Substitutions in a nanobody against a G39P N-terminal domain protein

The target is a replicative helicase inhibitor G39P N-terminal domain-containing protein from Oscillospiraceae.

Target sequence: MTMEKIIELLAVADAYFGKPQTDESRKAISTVWAKSDLRTAPDDIAEQAFYDVIQHCKWQDKLLPDWLERIQKIQGERLMTERCMHSHRKLQKMLKARAERKLLKE

Starting nanobody, numbered sequentially along the chain: QVQLVESGGGLVQAGGSLRLSCTASGRTFGIVLMAWFRQAPGKEREFLATVLWRSGSPYYMDSVKGRFTISRDKGKNTVYLQMDSLKPEDTAVYYCTAYQDDGIARLYWGQGTQVTVSS

Predicted complex (target, then binder):
């Protein structure tokens, strides 16, 4: 996740909870977030996961573990879908090639 | 300082639609997002939707997802809330907010606009 997106989502969290953090707290939180596995997550997945979990979060400083867990779940679901679509495209390509060979022999 | 002016509230029948507008003025540099809240009598303030100012990306709470649409016009410094399929439960004062970070983070609130949905 880019640093720009981290800062944006911190702003969303501040707005959701109705209270901006102090400058010191915002810097501390953003540093913790930037050193976490959020750093390596795609922005779209991290953003989706953030919005999925924030609705059930009572405390802003308790957000990160649930967010990271949700990121991993969405990434796993996306990878499973991509594997299924890859297998389907490979099967369709193979079936097309078999059909073309049959046509040429006839 | 940022001033927020809401408009578009009023009385509407259930199933109807309203469009709220909120225009930001003053020192508007550094607005990161704008959002809508509402508060019904005797209830706590409820976050509804936000739009990220730079990208225009919206997000919705489940209670309004599919019925409400948030959008923004950067040139007019204006955020919109299109409210469709309105229910009596949507009756509340609707507040516009802006989150500004120009080196110091601040959350600004409008005065609110009344929305009343009759059965």
């Amino acid at each position: 996740m880019t640093m720009e997106k981290i800062i944006e989502l911190l702003a969303v969290a501040d707005a959701y909870f109705g209270k901006p953090q102090t400058d010191e707290s915002r810097k501390a939180i953003s540093t913790v977030w930037a050193k976490s596995d959020l750093r390596t997550a795609p922005d779209d997945i991290a953003e989706q996961a953030f919005y999925d979990v924030i609705q059930h979060c009572k405390w802003q400083d308790k957000l990160l573990p649930d967010w990271l867990e949700r990121i991993q779940k969405i990434q796993g679901e996306r990878l499973m879908t991509e594997r299924c679509m890859h297998s389907h495209r490979k099967l369709q390509k193979m079936l097309k090639a078999r059909a073309e060979r049959k046509l040429l022999k006839e | 300082q940022v001033q927020l002016v809401e408009s578009g509230g009023g009385l509407v029948q259930a199933g109807g639609s309203l469009r709220l507008s909120c225009t930001a003025s003053g020192r508007t540099f550094g607005i990161v997002l704008m959002a809508w809240f509402r508060q019904a009598p005797g209830k706590e303030r409820e976050f509804l939707a936000t739009v990220l100012w730079r990208s225009g990306s919206p997000y919705y709470m489940d209670s309004v997802k599919g019925r409400f649409t948030i959008s923004r016009d950067k040139g007019k410094n204006t955020v919109y809330l299109q409210m469709d399929s309105l229910k009596p439960e949507d009756t509340a004062v609707y507040y516009c907010t802006a989150y500004q970070d120009d080196g110091i983070a601040r959350l600004y609130w409008g005065q609110g606009t009344q929305v009343t949905v009759s059965s």

Nothing here is measured in a laboratory: the structures are predicted, and each effect is judged by a computed interface score.

Round one changes Y to V at position 59, in the binder's CDR2, and Y to V at position 99, in CDR3. The modelled interface deteriorates sharply. Binder Y59 lies against target Y51 and Q55, hydrogen bonding to the backbone of the first and to Q55 as well. Binder Y99 covers target A11 and D14 and hydrogen bonds to D14. Valine has neither the reach nor the hydroxyl of tyrosine, and the variant has no reliable placement on the target. Either substitution could be responsible, and the starting design remains the incumbent.

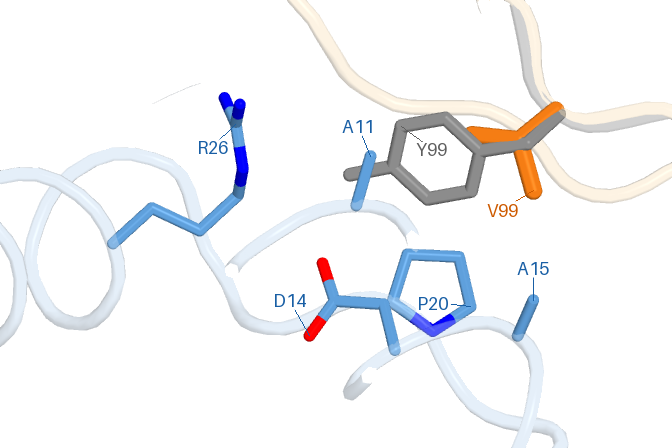
Y to V at position 99, with the variant laid onto the earlier pose near target A11, D14 and R26; in all close-ups the old side chain is gray, the new one orange and target residues blue. In every panel, a dashed line is a polar contact in that particular model; the text counts only contacts that most of the models share.

Round two tries L to F at position 107, in CDR3. The predicted effect is strongly negative. The leucine rests on target A15, G18 and P20, where a helix gives way to a loop. Phenylalanine is also hydrophobic, but its rigid ring may fit this surface less well. With no trustworthy pose, there are no new contacts to confirm that.

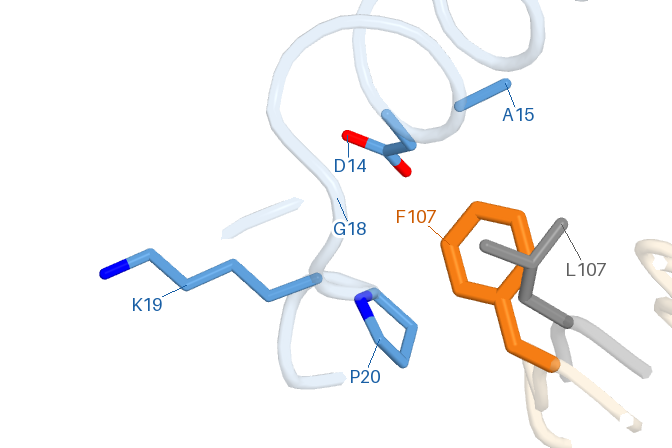
L to F at position 107, with target A15, G18 and P20.

In round three, D to L at position 101 of CDR3 is predicted to be advantageous. The aspartate forms a salt bridge with target R26, whereas the leucine packs against that residue. Arginine offers a long aliphatic stem as well as a charge, and covering it may be worth more than an ion pair that competes with water. Binder Y99 also picks up target P20 and binder D62 adds a hydrogen bond to target Q55, while binder A105 leaves R26. The incumbent now carries L101.

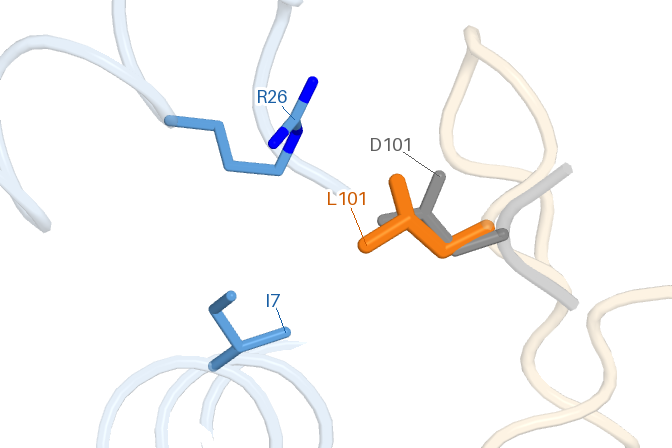
D to L at position 101, with target I7 and R26.

Round four puts in Y to D at position 59, and the result is far inferior by the score. The tyrosine supplies packing on target Y51 and hydrogen bonds to the Y51 backbone and Q55. No dependable pose emerges with aspartate. It is probably too short to cover Y51, and it brings negative charge toward a helix that already bears target E47.

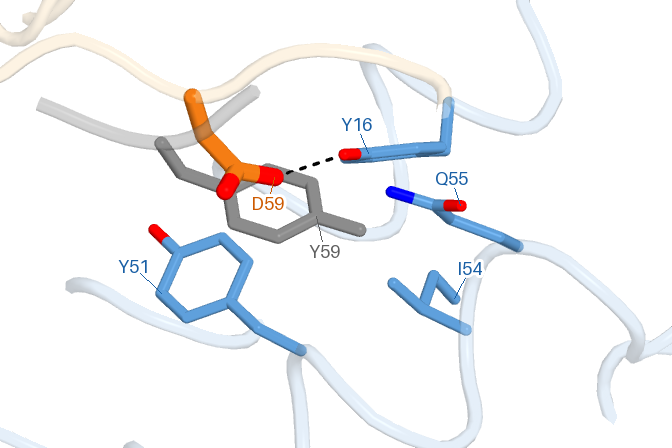
Y to D at position 59, with target Y16, Y51, I54 and Q55.

Round five moves to CDR1 with V to Y at position 32. The modelled interface deteriorates. Both side chains touch target E8 and A11, so the larger one finds no new partner. Meanwhile the salt bridge from binder R54 to target E4 disappears, perhaps because the ring shifts the binder slightly along this helix. Valine stays.

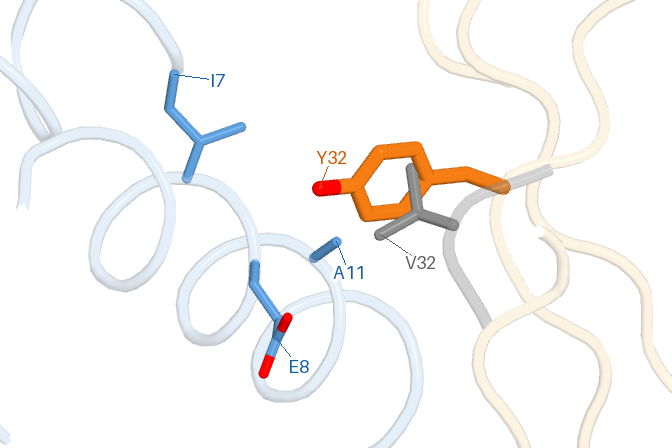
V to Y at position 32, with target I7, E8 and A11.

Y to L at position 99, in round six, is predicted to be severely damaging. In the incumbent the tyrosine spans target A11, D14 and P20 and hydrogen bonds to D14. The leucine variant cannot be placed with confidence. Hydrophobicity alone seems insufficient here, although this round cannot separate the loss of the ring from that of the hydroxyl.

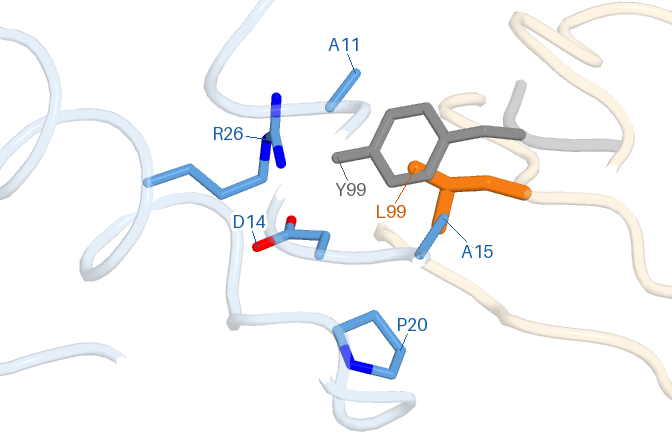
Y to L at position 99, with target A11, D14, P20 and R26.

Round seven tests L to F at position 33, in CDR1, and the predicted effect is heavily negative. The leucine sits on target A11, V12 and A15, a patch of small nonpolar side chains on one face of a helix. The phenylalanine variant has no convincing pose. I infer that the helix approaches closely here and leaves little room for a ring.

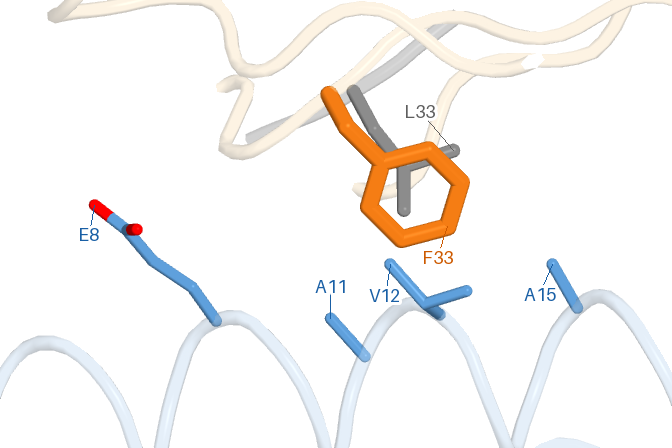
L to F at position 33, with target E8, A11, V12 and A15.

With Y to P at position 99 in round eight, the modelled interface deteriorates greatly, and the pose is unreliable. Proline cannot reproduce the tyrosine's reach across target A11, D14 and P20 or its hydrogen bond to D14. It also removes a backbone NH and may distort the base of CDR3.

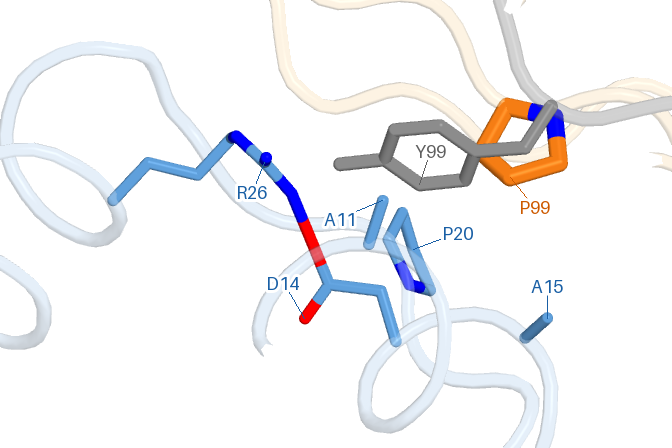
Y to P at position 99, with target A11, D14, P20 and R26.

Round nine makes the substitution L to R at position 33. This variant is much inferior by the score and yields no credible complex. In the leucine's place, a long charged side chain would face target A11, V12 and A15, none of which can compensate a buried charge. Together with the phenylalanine result, this suggests a site selective for both size and nonpolar character.

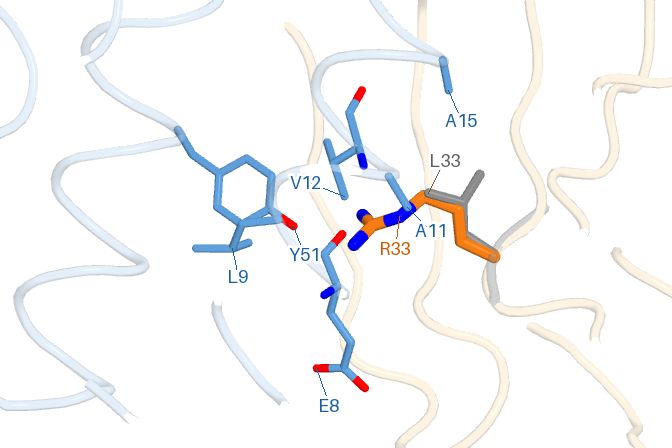
L to R at position 33, with the variant laid onto the earlier pose near target A11, V12 and A15.

Round ten combines L to Y at position 52, in CDR2, with I to D at position 104, in CDR3. The modelled interface improves. Binder L52 touches only target E8, while the tyrosine extends over E8, V12 and E47 and hydrogen bonds to E47 and Y51, linking two target helices. Binder I104 only grazes target D23, whereas the aspartate packs against T22 and hydrogen bonds to the D23 backbone. That is a natural role for a carboxylate near the start of a helix, where backbone NH groups are often exposed.

The surroundings adjust too. Binder Y59 gains target E47 and binder A105 gains P20, while binder L33 loses target A15 and binder M61 loses Y16. Both substitutions make plausible contributions that cannot be separated, and both enter the incumbent.

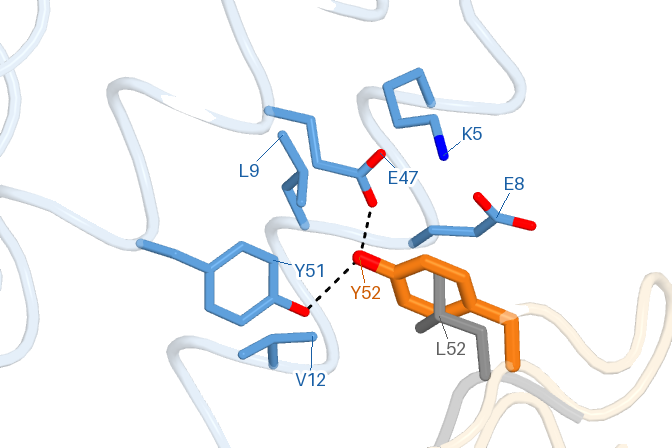
L to Y at position 52, with target E8, V12, E47 and Y51.

Round eleven introduces Y to R at position 59, and the predicted effect is positive. By now the tyrosine packs against target E47 and Y51 without its earlier hydrogen bonds. Arginine keeps both packing contacts and adds a salt bridge to E47. That gain apparently outweighs the nearby positive charge of target K5 and a lost contact between binder T50 and target Y51. Length and complementary charge would explain why arginine fares differently from aspartate, although the two are tested in different backgrounds. R59 is carried forward.

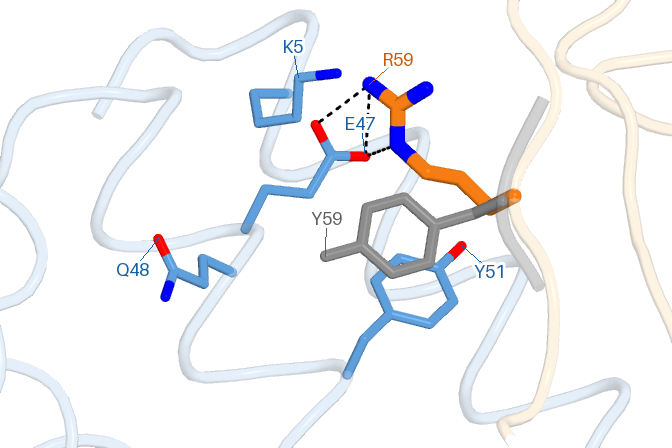
Y to R at position 59, with target K5, E47, Q48 and Y51.

Round twelve pairs L to F at position 33 with L to F at position 101. The pair is predicted to be highly damaging. Binder F33 adds target A15 to the leucine's A11 and V12, but F101 only brushes target D23 and R26, where L101 packs against R26. Binder V32 leaves target A11, and binder D104 loses both T22 and the D23 backbone. A new hydrogen bond from binder Y99 to target R26 does not make up for this. The ring at position 33 may push its neighbours off the target, though F101 could share the blame.

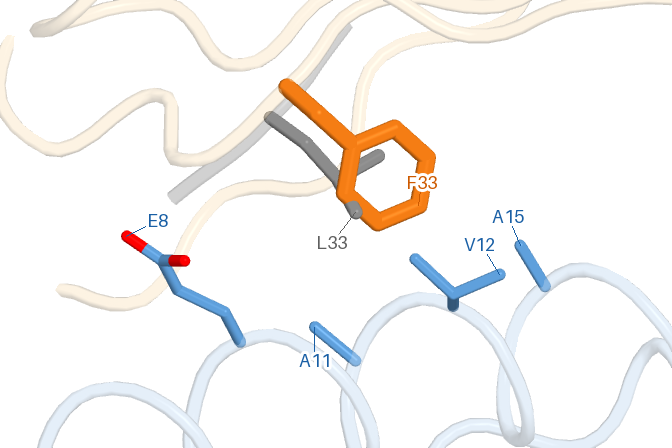
L to F at position 33, with target E8, A11, V12 and A15.

In round thirteen, A to D at position 105 of CDR3 proves inferior by the score. The alanine packs against target P20, and its backbone hydrogen bonds to that of target Q21. The aspartate makes no lasting contact, and binder D104 and L101 lose their previous partners as well. The loop seems to rearrange: L101 reaches target I7, and binder R106 pairs with target D23 but comes near the like charge of R26. A small side chain probably lets the two backbones meet.

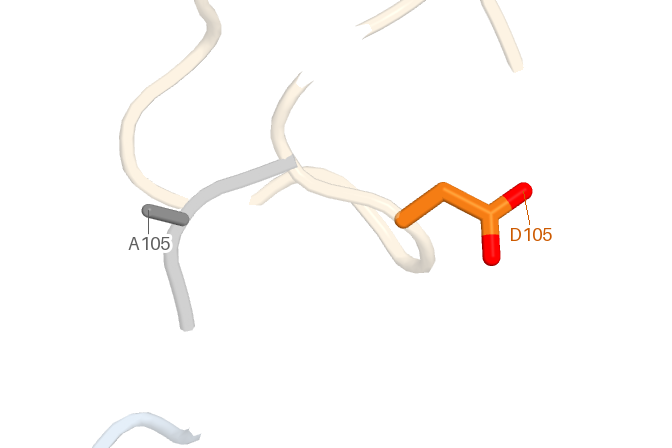
A to D at position 105, with the old binder laid onto the new pose and no target residue close enough to draw.

Round fourteen takes D to Q at position 104 together with A to N at position 105, and the modelled interface deteriorates. The original pair holds target P20 through D23 by packing and backbone hydrogen bonds, but neither amide keeps a stable contact. Binder L107 also loses P20, although framework F37 gains target A15. The CDR3 tip appears to release the target loop, for which either substitution could account.

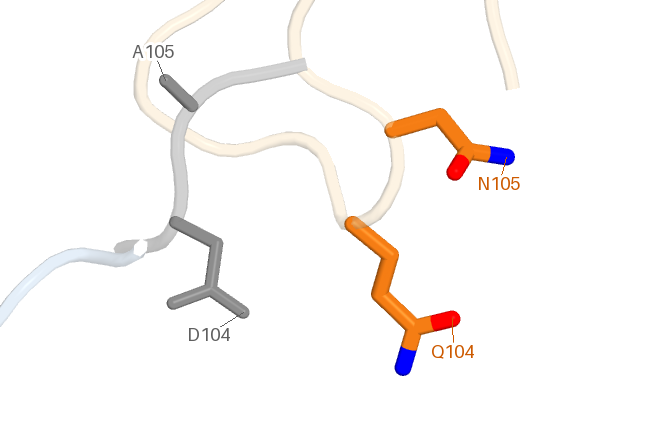
D to Q at position 104 and A to N at position 105, with the old binder laid onto the new pose and no target residue close enough to draw.

For round fifteen the substitutions are Y to F at position 99 and L to R at position 107. Their predicted effect is negative. Binder F99 keeps target A11 and D14 and touches R26, but lacks the hydrogen bond to D14. Binder R107 gives up P20, retains A15, forms a salt bridge with D14 and hydrogen bonds to the A11 backbone. Against these gains, binder V32, Y52 and L101 lose target A11, V12 and R26, respectively. A pose survives here, unlike with the nonaromatic replacements at position 99, which hints that the ring matters. The hydroxyl's own value is not isolated.

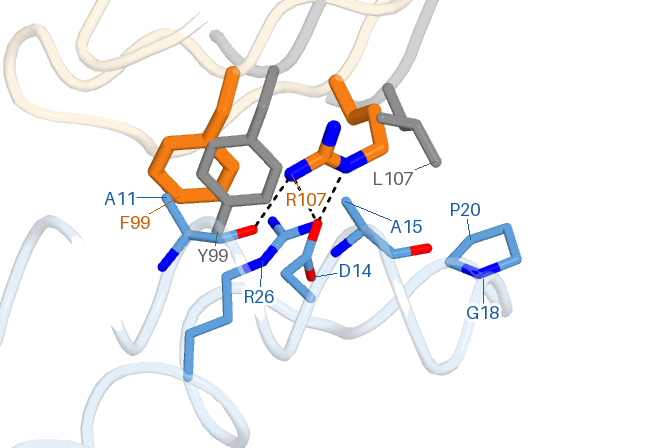
Y to F at position 99 and L to R at position 107, with target A11, D14, A15, P20 and R26.

Round sixteen brings D to Q at position 104 and L to W at position 107, a combination predicted to be damaging. The glutamine makes only a glancing contact with target D23, in place of the aspartate's packing on T22 and backbone hydrogen bond. The tryptophan leaves P20, lies over target A11, D14 and A15, and hydrogen bonds to D14. Binder V32 loses A11, and both L33 and Y52 lose V12. A large residue can therefore be accommodated at position 107, but seemingly at the expense of packing elsewhere on the helix.

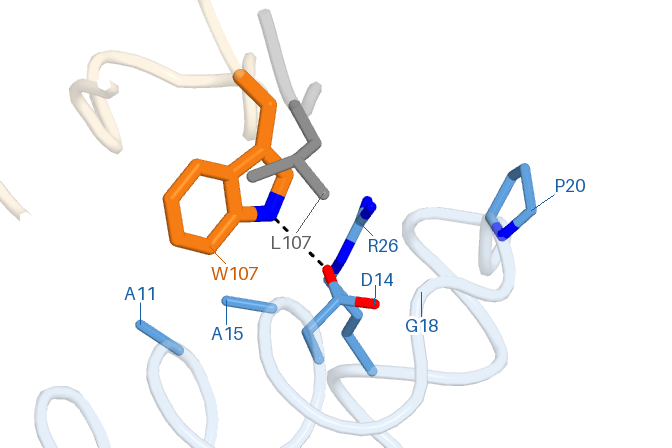
L to W at position 107, with target A11, D14, A15 and P20.

Round seventeen changes Y to K at position 52 and G to K at position 103, in CDR3. The modelled interface deteriorates drastically, leaving no reliable pose. Lysine might seem suited to target E8 and E47, but it lacks the tyrosine's flat surface for covering V12 while hydrogen bonding to E47 and Y51. Binder G103 only skims target D23 and R26, and a lysine there could restrict the turn or repel R26. The two effects cannot be disentangled.

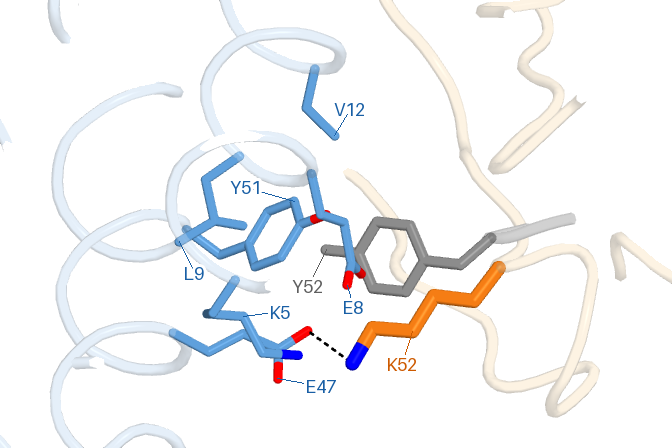
Y to K at position 52, with target K5, E8, V12, E47 and Y51.

Round eighteen joins L to F at position 33 with A to T at position 105, and the variant is far inferior by the score. Binder F33 again adds target A15 to A11 and V12, and framework F37 and F47 gain contacts on the same helix. However, T105 retains neither the alanine's packing on P20 nor its backbone bond to Q21, and binder L101 and D104 lose their partners. Every variant with F33 fares very poorly, so its extra contact is no evidence of a better fit.

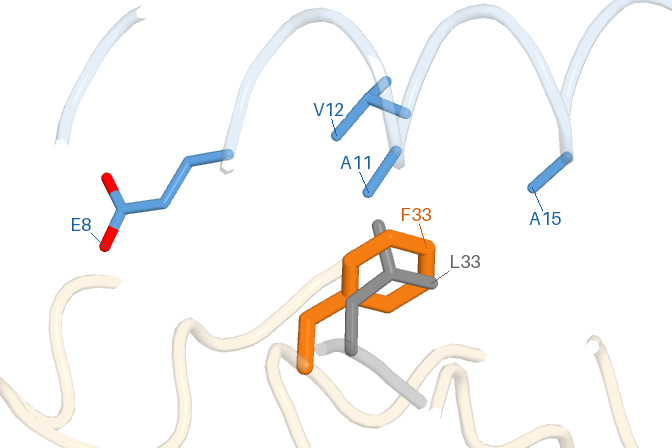
L to F at position 33, with target E8, A11, V12 and A15.

The best design overall is the incumbent from round eleven, with L to Y at position 52, Y to R at position 59, D to L at position 101 and I to D at position 104. It is far superior to the start by the score, and its interface is predicted with confidence.

Its sequence is: QVQLVESGGGLVQAGGSLRLSCTASGRTFGIVLMAWFRQAPGKEREFLATVYWRSGSPRYMDSVKGRFTISRDKGKNTVYLQMDSLKPEDTAVYYCTAYQLDGDARLYWGQGTQVTVSS

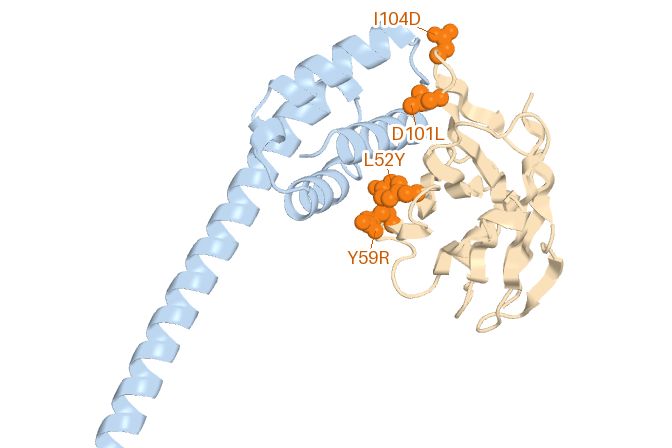
The whole final complex, with the target pale blue, the binder pale orange and the side chains that differ from the start as orange spheres.

For this target, the predictions favor modest aliphatic side chains over A11, V12 and A15, supplied by binder V32, L33 and L107, with L107 also reaching target P20. Beside them they favor tyrosine at position 99, packed on the helix and bonded to target D14. In CDR2, the preferred arrangement has Y52 spanning target E8, V12, E47 and Y51, and the long, positive R59 paired with E47. Binder R54 pairs with target E4, while framework F47, M61 and D62 together cover target A15, Y16, Y51 and Q55, although these four binder positions go untested.

At the CDR3 tip, the predictions favor leucine at position 101 against target R26, with the short D104 and small A105 engaging the backbone of target Q21 and D23. They disfavor added bulk at positions 32, 33, 105 and 107, charge at 33, a short acidic residue at 59 and loss of the ring at 99. New salt bridges and hydrogen bonds are not expected to help when they cost the existing packing on the helix or the hold on the adjoining target loop.